# Tuning a nanobody against a helix-and-strand surface

The target is a large polyvalent protein associated domain-containing protein from Eubacteriales, possibly just one domain of it.

Target sequence: MSDIEEILAALTPKWFDRATVYTGSEGEFRYRFRREKETVSAAVYTRLCYEKAEDVEEREFPRDEQGVESLRQWVAERYQSFLSSNKG

Starting nanobody: QVQLQESGGGLVQAGGSLRLSCAASGTISRINETGWYRQAPGKERELVAGIFRDGETEYADSVKSRFTISRDNAKNTVYLQMNSLKPEDTAVYYCAAFDYRGDIRAYWGQGTQVTVSS

Here is the predicted structure of the unmutated complex.
């Protein structure tokens, strides 16, 4: 598995309790999670930091087992889409 | 770089006990969370127990009161004491560690087999 797949597989609702914001990257693909009270926002983007990137896609998920599963699937799908459209 | 090595797995009868160890080496001062995950044949990997840098712990509902996670900072080792084992606990058990102070980094051991016979 790629590093992003191993990170996604480890996520649980409580995993998000220790920080408000988490960032990660796999090559030029970048992702960010923000913990809210009952949700987690996930953002994906390239090239720049979250605040300056012009290609941010962002979605909010419930902070429960089903919501975290949806978050994992969405980020994985975005990463695969990134790989398909980016040859190097 | 962090390397994790699990040990302590094996075959045990239902009702028995095992203690798993996860020895860490490398740049371990940056690790925010260490935990045990397990994967049974045909199933997805699931969290069993975790311990955070501040000492807080978490457990899967299925193992609460039977399993205890602990840490020995002097030995850079995390333990999982597994009591009252059931056949349903049969799985490969993986140690994992996470650093999320910058970009997220995950480290996994190679796994240790636990088999609980009825």
């Amino acid at each position: 598995m790629s590093d992003i797949e191993e990170i996604l597989a480890a996520l649980t609702p409580k995993w998000f309790d220790r920080a408000t914001v988490y960032t990660g990257s796999e090559g030029e693909f970048r992702y960010r999670f923000r913990r809210e009270k009952e949700t987690v926002s996930a953002a994906v983007y390239t090239r720049l930091c979250y605040e300056k990137a012009e290609d941010v896609e962002e979605r909010e998920f419930p902070r429960d087992e089903q919501g975290v599963e949806s978050l994992r699937q969405w980020v994985a799908e975005r990463y695969q889409s990134f790989l398909s459209s980016n040859k190097g | 770089q962090v390397q994790l090595q699990e040990s302590g797995g094996g075959l045990v009868q239902a009702g028995g006990s095992l203690r798993l160890s996860c020895a860490a080496s490398g740049t371990i001062s940056r690790i925010n969370e260490t935990g045990w995950y397990r994967q049974a044949p045909g199933k997805e990997r699931e969290l069993v127990a975790g311990i955070f840098r501040d000492g807080e712990t978490e457990y899967a509902d299925s193992v609460k009161s039977r399993f205890t996670i602990s840490r020995d900072n002097a030995k850079n080792t995390v333990y999982l004491q597994m009591n009252s084992l059931k056949p349903e606990d049969t799985a490969v058990y993986y140690c994992a560690a996470f650093d999320y102070r910058g970009d997220i980094r995950a480290y996994w051991g190679q796994g240790t087999q636990v088999t609980v016979s009825s």

Numbering runs sequentially along each chain, without an antibody numbering scheme. All structures here are computed, and every verdict on binding is a prediction drawn from them, not a measurement.

The nanobody's CDR3 lies against a target strand, with Ile104 hydrogen-bonding backbone to backbone with target Thr23. CDR1 and CDR2 face a helix carrying target Lys14, Trp15 and Arg18, while framework residues cover target Glu6, Ala10 and Thr12. Each mutant is built on the current lead, initially this design, and compared with it.

## 1. Aspartate in place of Tyr100

In CDR3, Tyr100 packs against target Trp15, Arg18 and Tyr22. The predicted takeaway is that binding deteriorates sharply. The mutant has no reliable placement, probably because a small, charged group cannot replace a ring among aromatic neighbors.

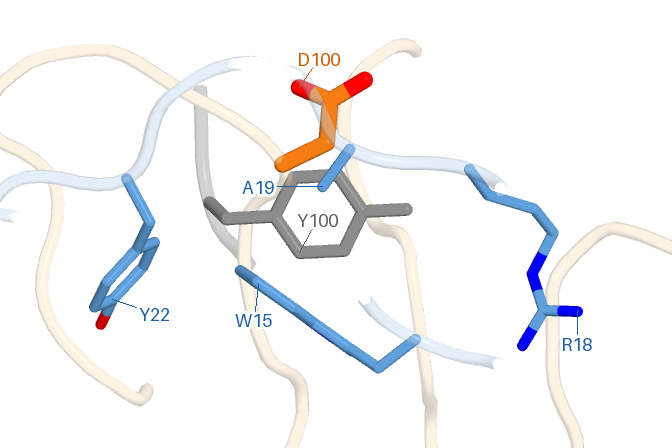
Aspartate in place of Tyr100 near target Trp15, Arg18 and Tyr22, with the old side chain gray, the new one orange and target residues blue. Each close-up shows one of several predicted models, with close polar atoms joined by dashes; the text follows the consensus of the predictions, so the two can differ.

## 2. Tyrosine in place of Phe52

Phe52, in CDR2, rests on target Arg18. Here the computed call is that binding is down. The model cannot settle on a pose, so the added hydroxyl's effect on contacts is unclear.

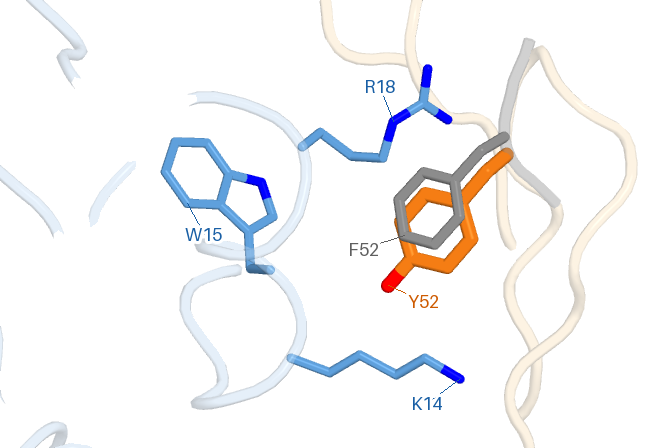
Tyrosine in place of Phe52, with target Lys14, Trp15 and Arg18.

## 3. Serine in place of Gly102

Gly102, in CDR3, only grazes target Thr23. The serine form is predicted to perform far worse than the current lead. No dependable pose emerges; the loop may need a backbone shape that glycine adopts most easily.

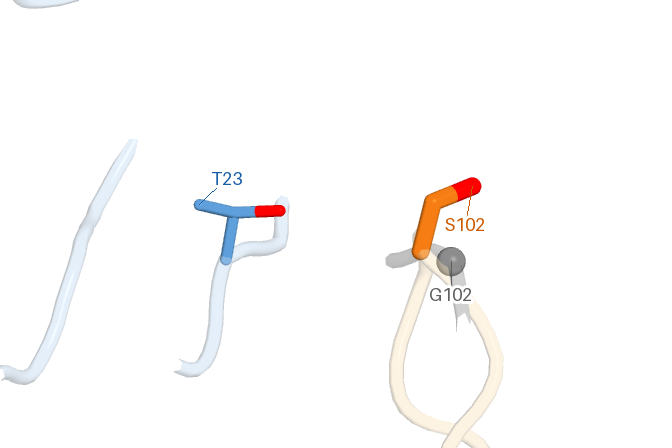
Serine in place of Gly102, with target Thr23.

## 4. Tyrosine in place of Asp103

CDR3's Asp103 hydrogen-bonds to target Thr23 and Ser25 and lies against target Thr23 and Gly24. In the modelled complex, this mutation reduces affinity. The pose becomes uncertain, perhaps because a bulky ring fits poorly against the strand.

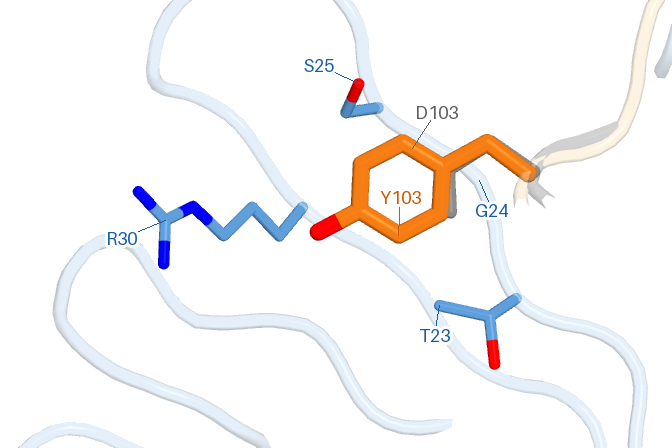
Tyrosine in place of Asp103, with target Thr23, Gly24 and Ser25.

## 5. Aspartate in place of Glu56

Glu56, in CDR2, leans on target Arg18 and forms a salt bridge with it. Taken on its own, the shorter acid appears to favor predicted binding, and this mutant becomes the current lead. The contacts do not explain why: Asp56 has no consistent partner, and the binder's Tyr100 loses touch with target Trp15.

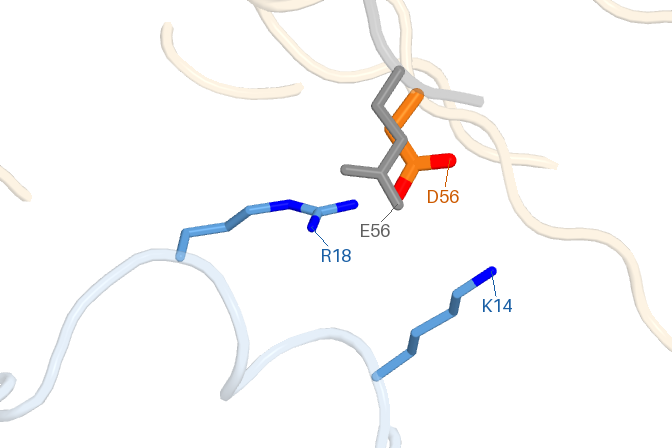
Aspartate in place of Glu56, with target Lys14 and Arg18.

## 6. Tyrosine in place of Phe52, alongside Asp56

Phe52 still rests on target Arg18 in the current lead. The computed outcome is a loss of binding. Yet Tyr52 reaches both target Lys14 and Arg18, the binder's Asp56 pairs with target Lys14, and its Glu58 hydrogen-bonds to target Thr12. These additions leave the loss unexplained, though partly burying a hydroxyl may be costly.

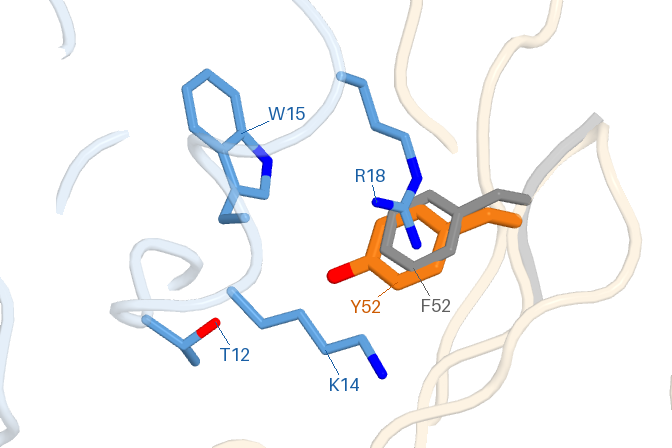
Tyrosine in place of Phe52, with target Thr12, Lys14, Trp15 and Arg18.

## 7. Tryptophan in place of Tyr100

Tyr100 now touches target Arg18 and Tyr22. The takeaway is that predicted binding improves greatly, making this the current lead. Trp100 keeps both contacts and adds target Trp15, suggesting that the larger ring fills the site better.

Elsewhere in the binder, Phe52 gains target Lys14 and Trp15, Arg45 forms a salt bridge with target Glu6, and Glu44 no longer sits near the like-charged target Glu69. Meanwhile, Asp103 loses its bond to target Ser25, and Ile104 leaves target Phe33.

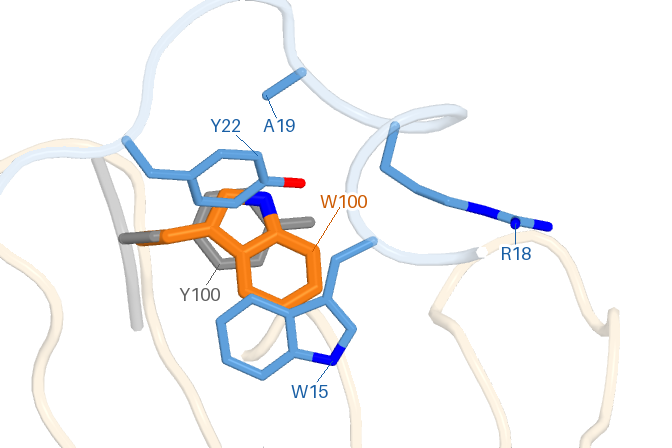
Tryptophan in place of Tyr100, with target Trp15, Arg18 and Tyr22.

## 8. Tyrosine in place of Ile104

Besides its backbone bond, CDR3's Ile104 nestles against target Ile7, Trp15, Tyr22 and Thr23. The modelled call is that binding is down steeply. No trustworthy pose results, and the likely reason is that tyrosine overfills a snug, largely hydrophobic pocket.

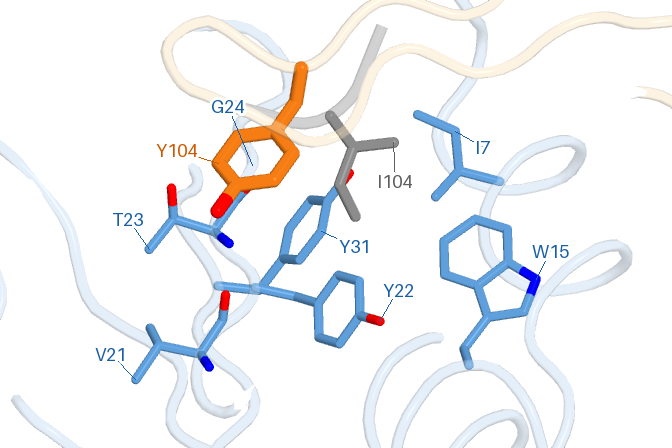
Tyrosine in place of Ile104, overlaid on the earlier pose, with target Ile7, Trp15, Tyr22 and Thr23.

## 9. Tyrosine in place of Phe98

Phe98, in CDR3, contacts target Ala10 and Trp15. This form is expected to bind far worse than the current lead. Its placement is uncertain; the nonpolar patch may offer a hydroxyl neither room nor a partner.

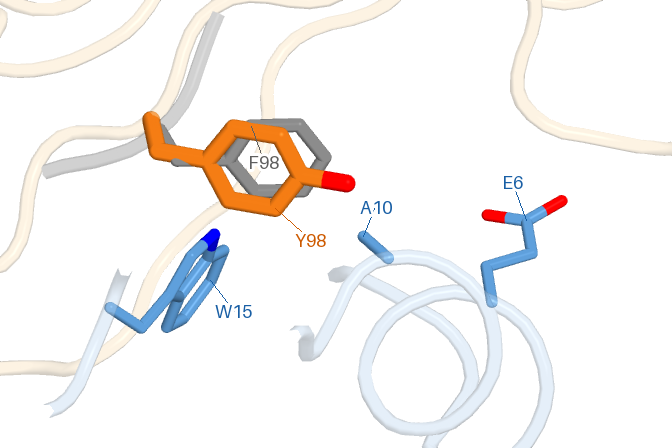
Tyrosine in place of Phe98, overlaid on the earlier pose, with target Glu6, Ala10 and Trp15.

## 10. Glycine in place of Arg101

Arg101, in CDR3, makes no lasting contact with the target. The mutation is predicted to be affinity-neutral and is not kept. Glycine finds no partner either, so this side chain seems dispensable.

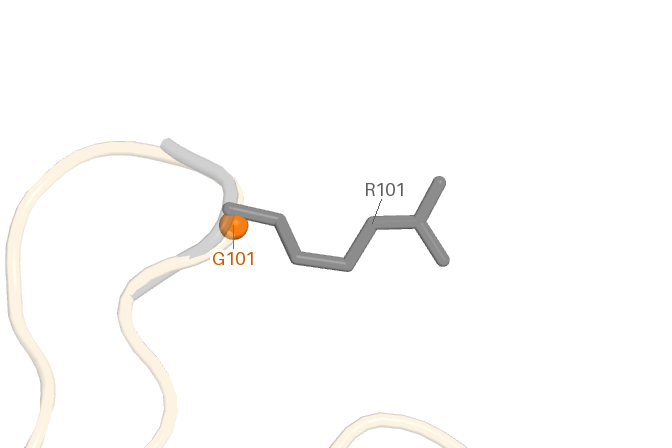
Glycine in place of Arg101, with no target residue near enough to draw.

## 11. Leucine in place of Glu33

In the current lead, CDR1's Glu33 merely brushes target Trp15. By itself, leucine appears to favor binding in the model, and the mutant becomes the current lead. Leu33 packs against that tryptophan, although the binder's Asp56 loses its packing with target Lys14. A hydrocarbon side chain plausibly suits the ring better than a charge does.

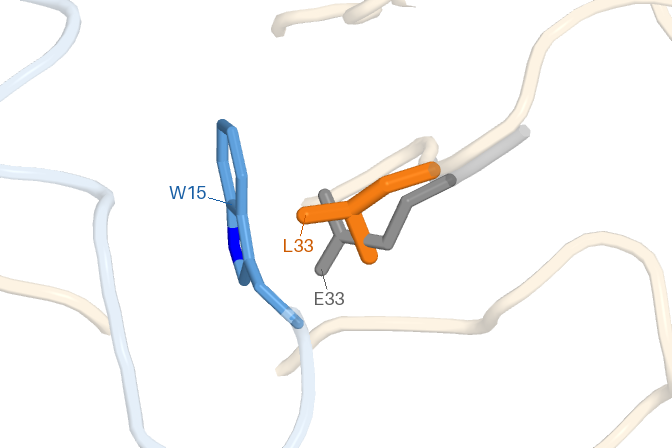
Leucine in place of Glu33, with target Trp15.

## 12. Glutamate in place of Phe52

Phe52 now spans target Lys14, Trp15 and Arg18. The predicted outcome is a large loss of binding. Glu52 touches only target Arg18, gaining a salt bridge there while the binder's Asp54 loses its own. The binder's Arg45 also parts from target Glu6. New contacts at target Ala10, Thr12 and Lys14 from other binder residues apparently cannot make up for these losses and the missing ring.

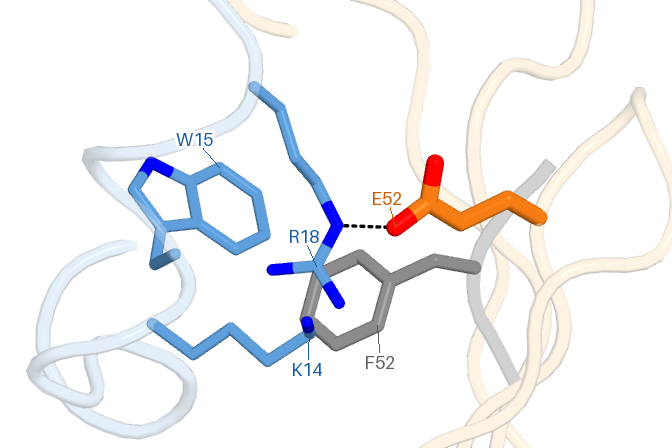
Glutamate in place of Phe52, with target Lys14, Trp15 and Arg18.

## 13. Phenylalanine in place of Trp100

Trp100 lies against target Trp15, Arg18 and Tyr22. The computed takeaway is that binding deteriorates. Phe100 keeps the two aromatic partners but misses the arginine, and the binder's Ile104 loses target Trp15. The smaller ring probably covers too little of the site.

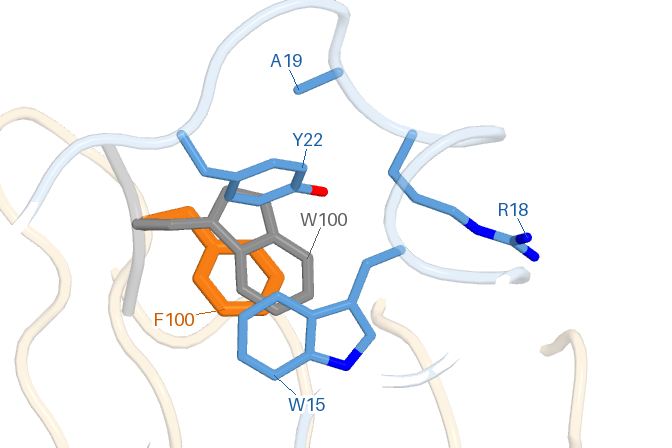
Phenylalanine in place of Trp100, with target Trp15, Arg18 and Tyr22.

## 14. Asparagine in place of Asp56

In the current lead, Asp56 forms salt bridges with target Lys14 and Arg18 and packs against the latter. The call is that predicted binding is far down, with no reliable pose. Asparagine is similar in size but neutral, which suggests that the charge matters.

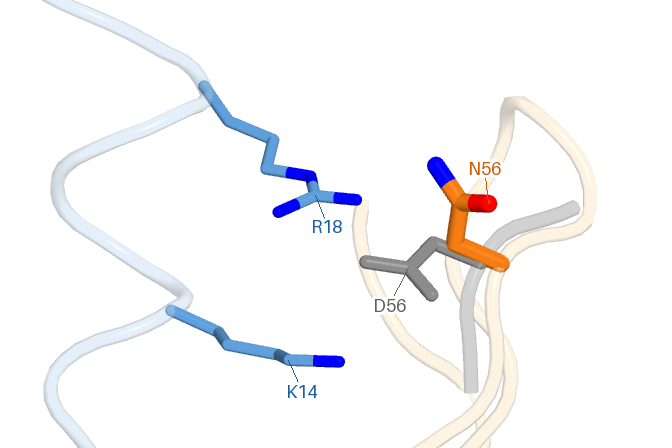
Asparagine in place of Asp56, overlaid on the earlier pose, with target Lys14 and Arg18.

## 15. Proline in place of Asp103

Asp103 hydrogen-bonds to target Thr23 and rests on target Thr23 and Gly24. The proline form is predicted to perform on a par with the current lead, which stays. Pro103 only skims those residues, and the binder's Arg45 picks up target Met1. The hydrogen bond thus seems expendable, so tyrosine's earlier cost may reflect bulk.

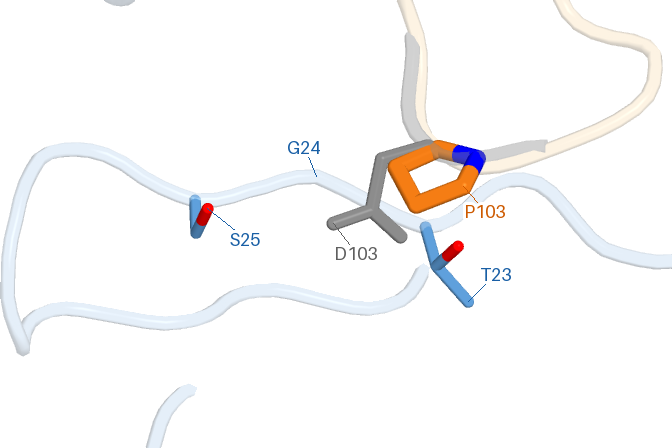
Proline in place of Asp103, with target Thr23, Gly24 and Ser25.

## 16. Tyrosine in place of Asp56

Asp56 pairs with the positive charges of target Lys14 and Arg18. In the modelled complex, this mutation strongly reduces affinity. The pose is unresolved, and, as with asparagine, losing the negative charge is a likely cause.

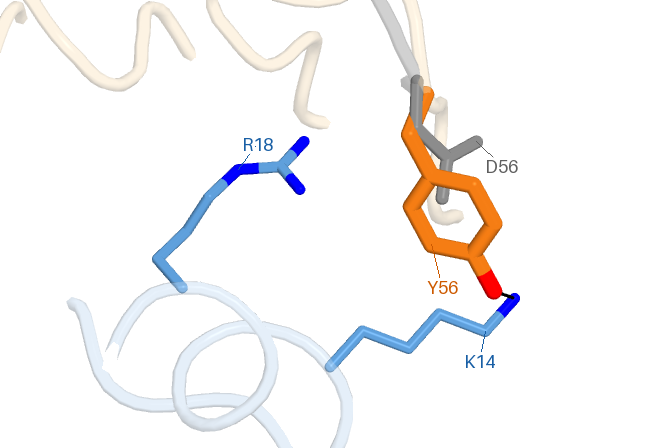
Tyrosine in place of Asp56, with target Lys14 and Arg18.

## 17. Methionine in place of Asp54

CDR2's Asp54 forms a salt bridge with target Arg18. Taken alone, methionine appears to disfavor predicted binding heavily. No firm pose is found, perhaps because a neutral chain cannot pair with the arginine or support the same loop turn.

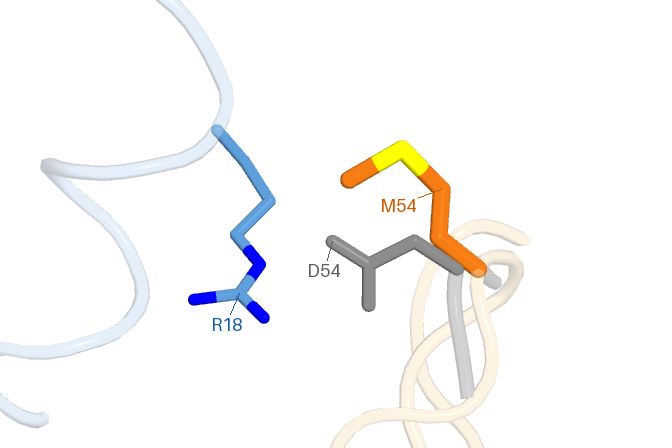
Methionine in place of Asp54, overlaid on the earlier pose, with target Arg18.

## 18. Arginine in place of Phe98

Phe98 now sits against target Ile7, Ala10 and Trp15. The expected outcome is a large loss of binding. The mutant cannot be placed with confidence; as with tyrosine, a polar group probably sits badly on this hydrophobic patch.

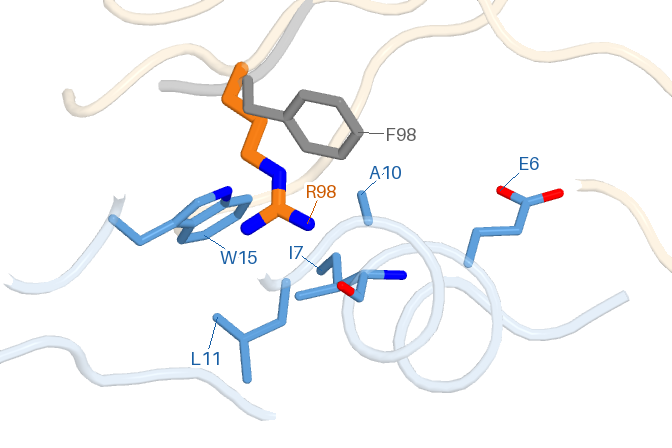
Arginine in place of Phe98, overlaid on the earlier pose, with target Ile7, Ala10 and Trp15.

## What this target wants

The best design is mutant 11, carrying Leu33, Asp56 and Trp100. It has a confidently modelled interface and is predicted to bind far better than the starting nanobody.

Final sequence: QVQLQESGGGLVQAGGSLRLSCAASGTISRINLTGWYRQAPGKERELVAGIFRDGDTEYADSVKSRFTISRDNAKNTVYLQMNSLKPEDTAVYYCAAFDWRGDIRAYWGQGTQVTVSS

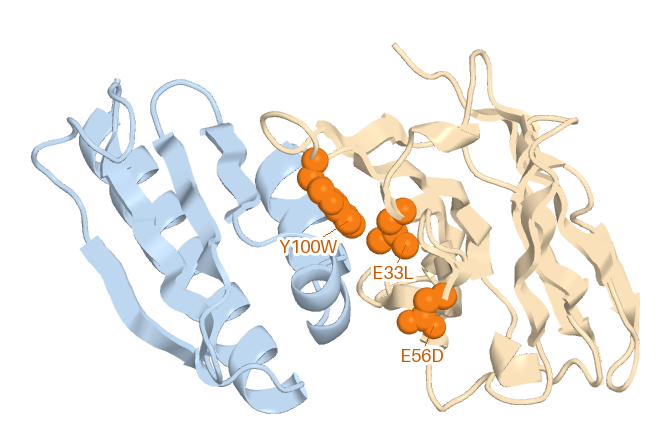
The final complex, with the target pale blue, the binder pale orange and side chains that differ from the start as orange spheres.

The predictions favor surrounding target Trp15 with hydrophobic binder side chains: leucine at 33, phenylalanine at 52 and 98, isoleucine at 104, and tryptophan at 100, where the large ring also reaches target Arg18 and Tyr22. Beside that core, they favor binder aspartates at 54 and 56, facing target Arg18 and, for Asp56, Lys14 too. The binder's Gly102 is best retained, whereas position 101 tolerates glycine and 103 tolerates proline.

They disfavor hydroxyls or charges at binder positions 52 and 98, smaller side chains at 100, tyrosine's bulk at 103 or 104, and neutral replacements for the two CDR2 aspartates.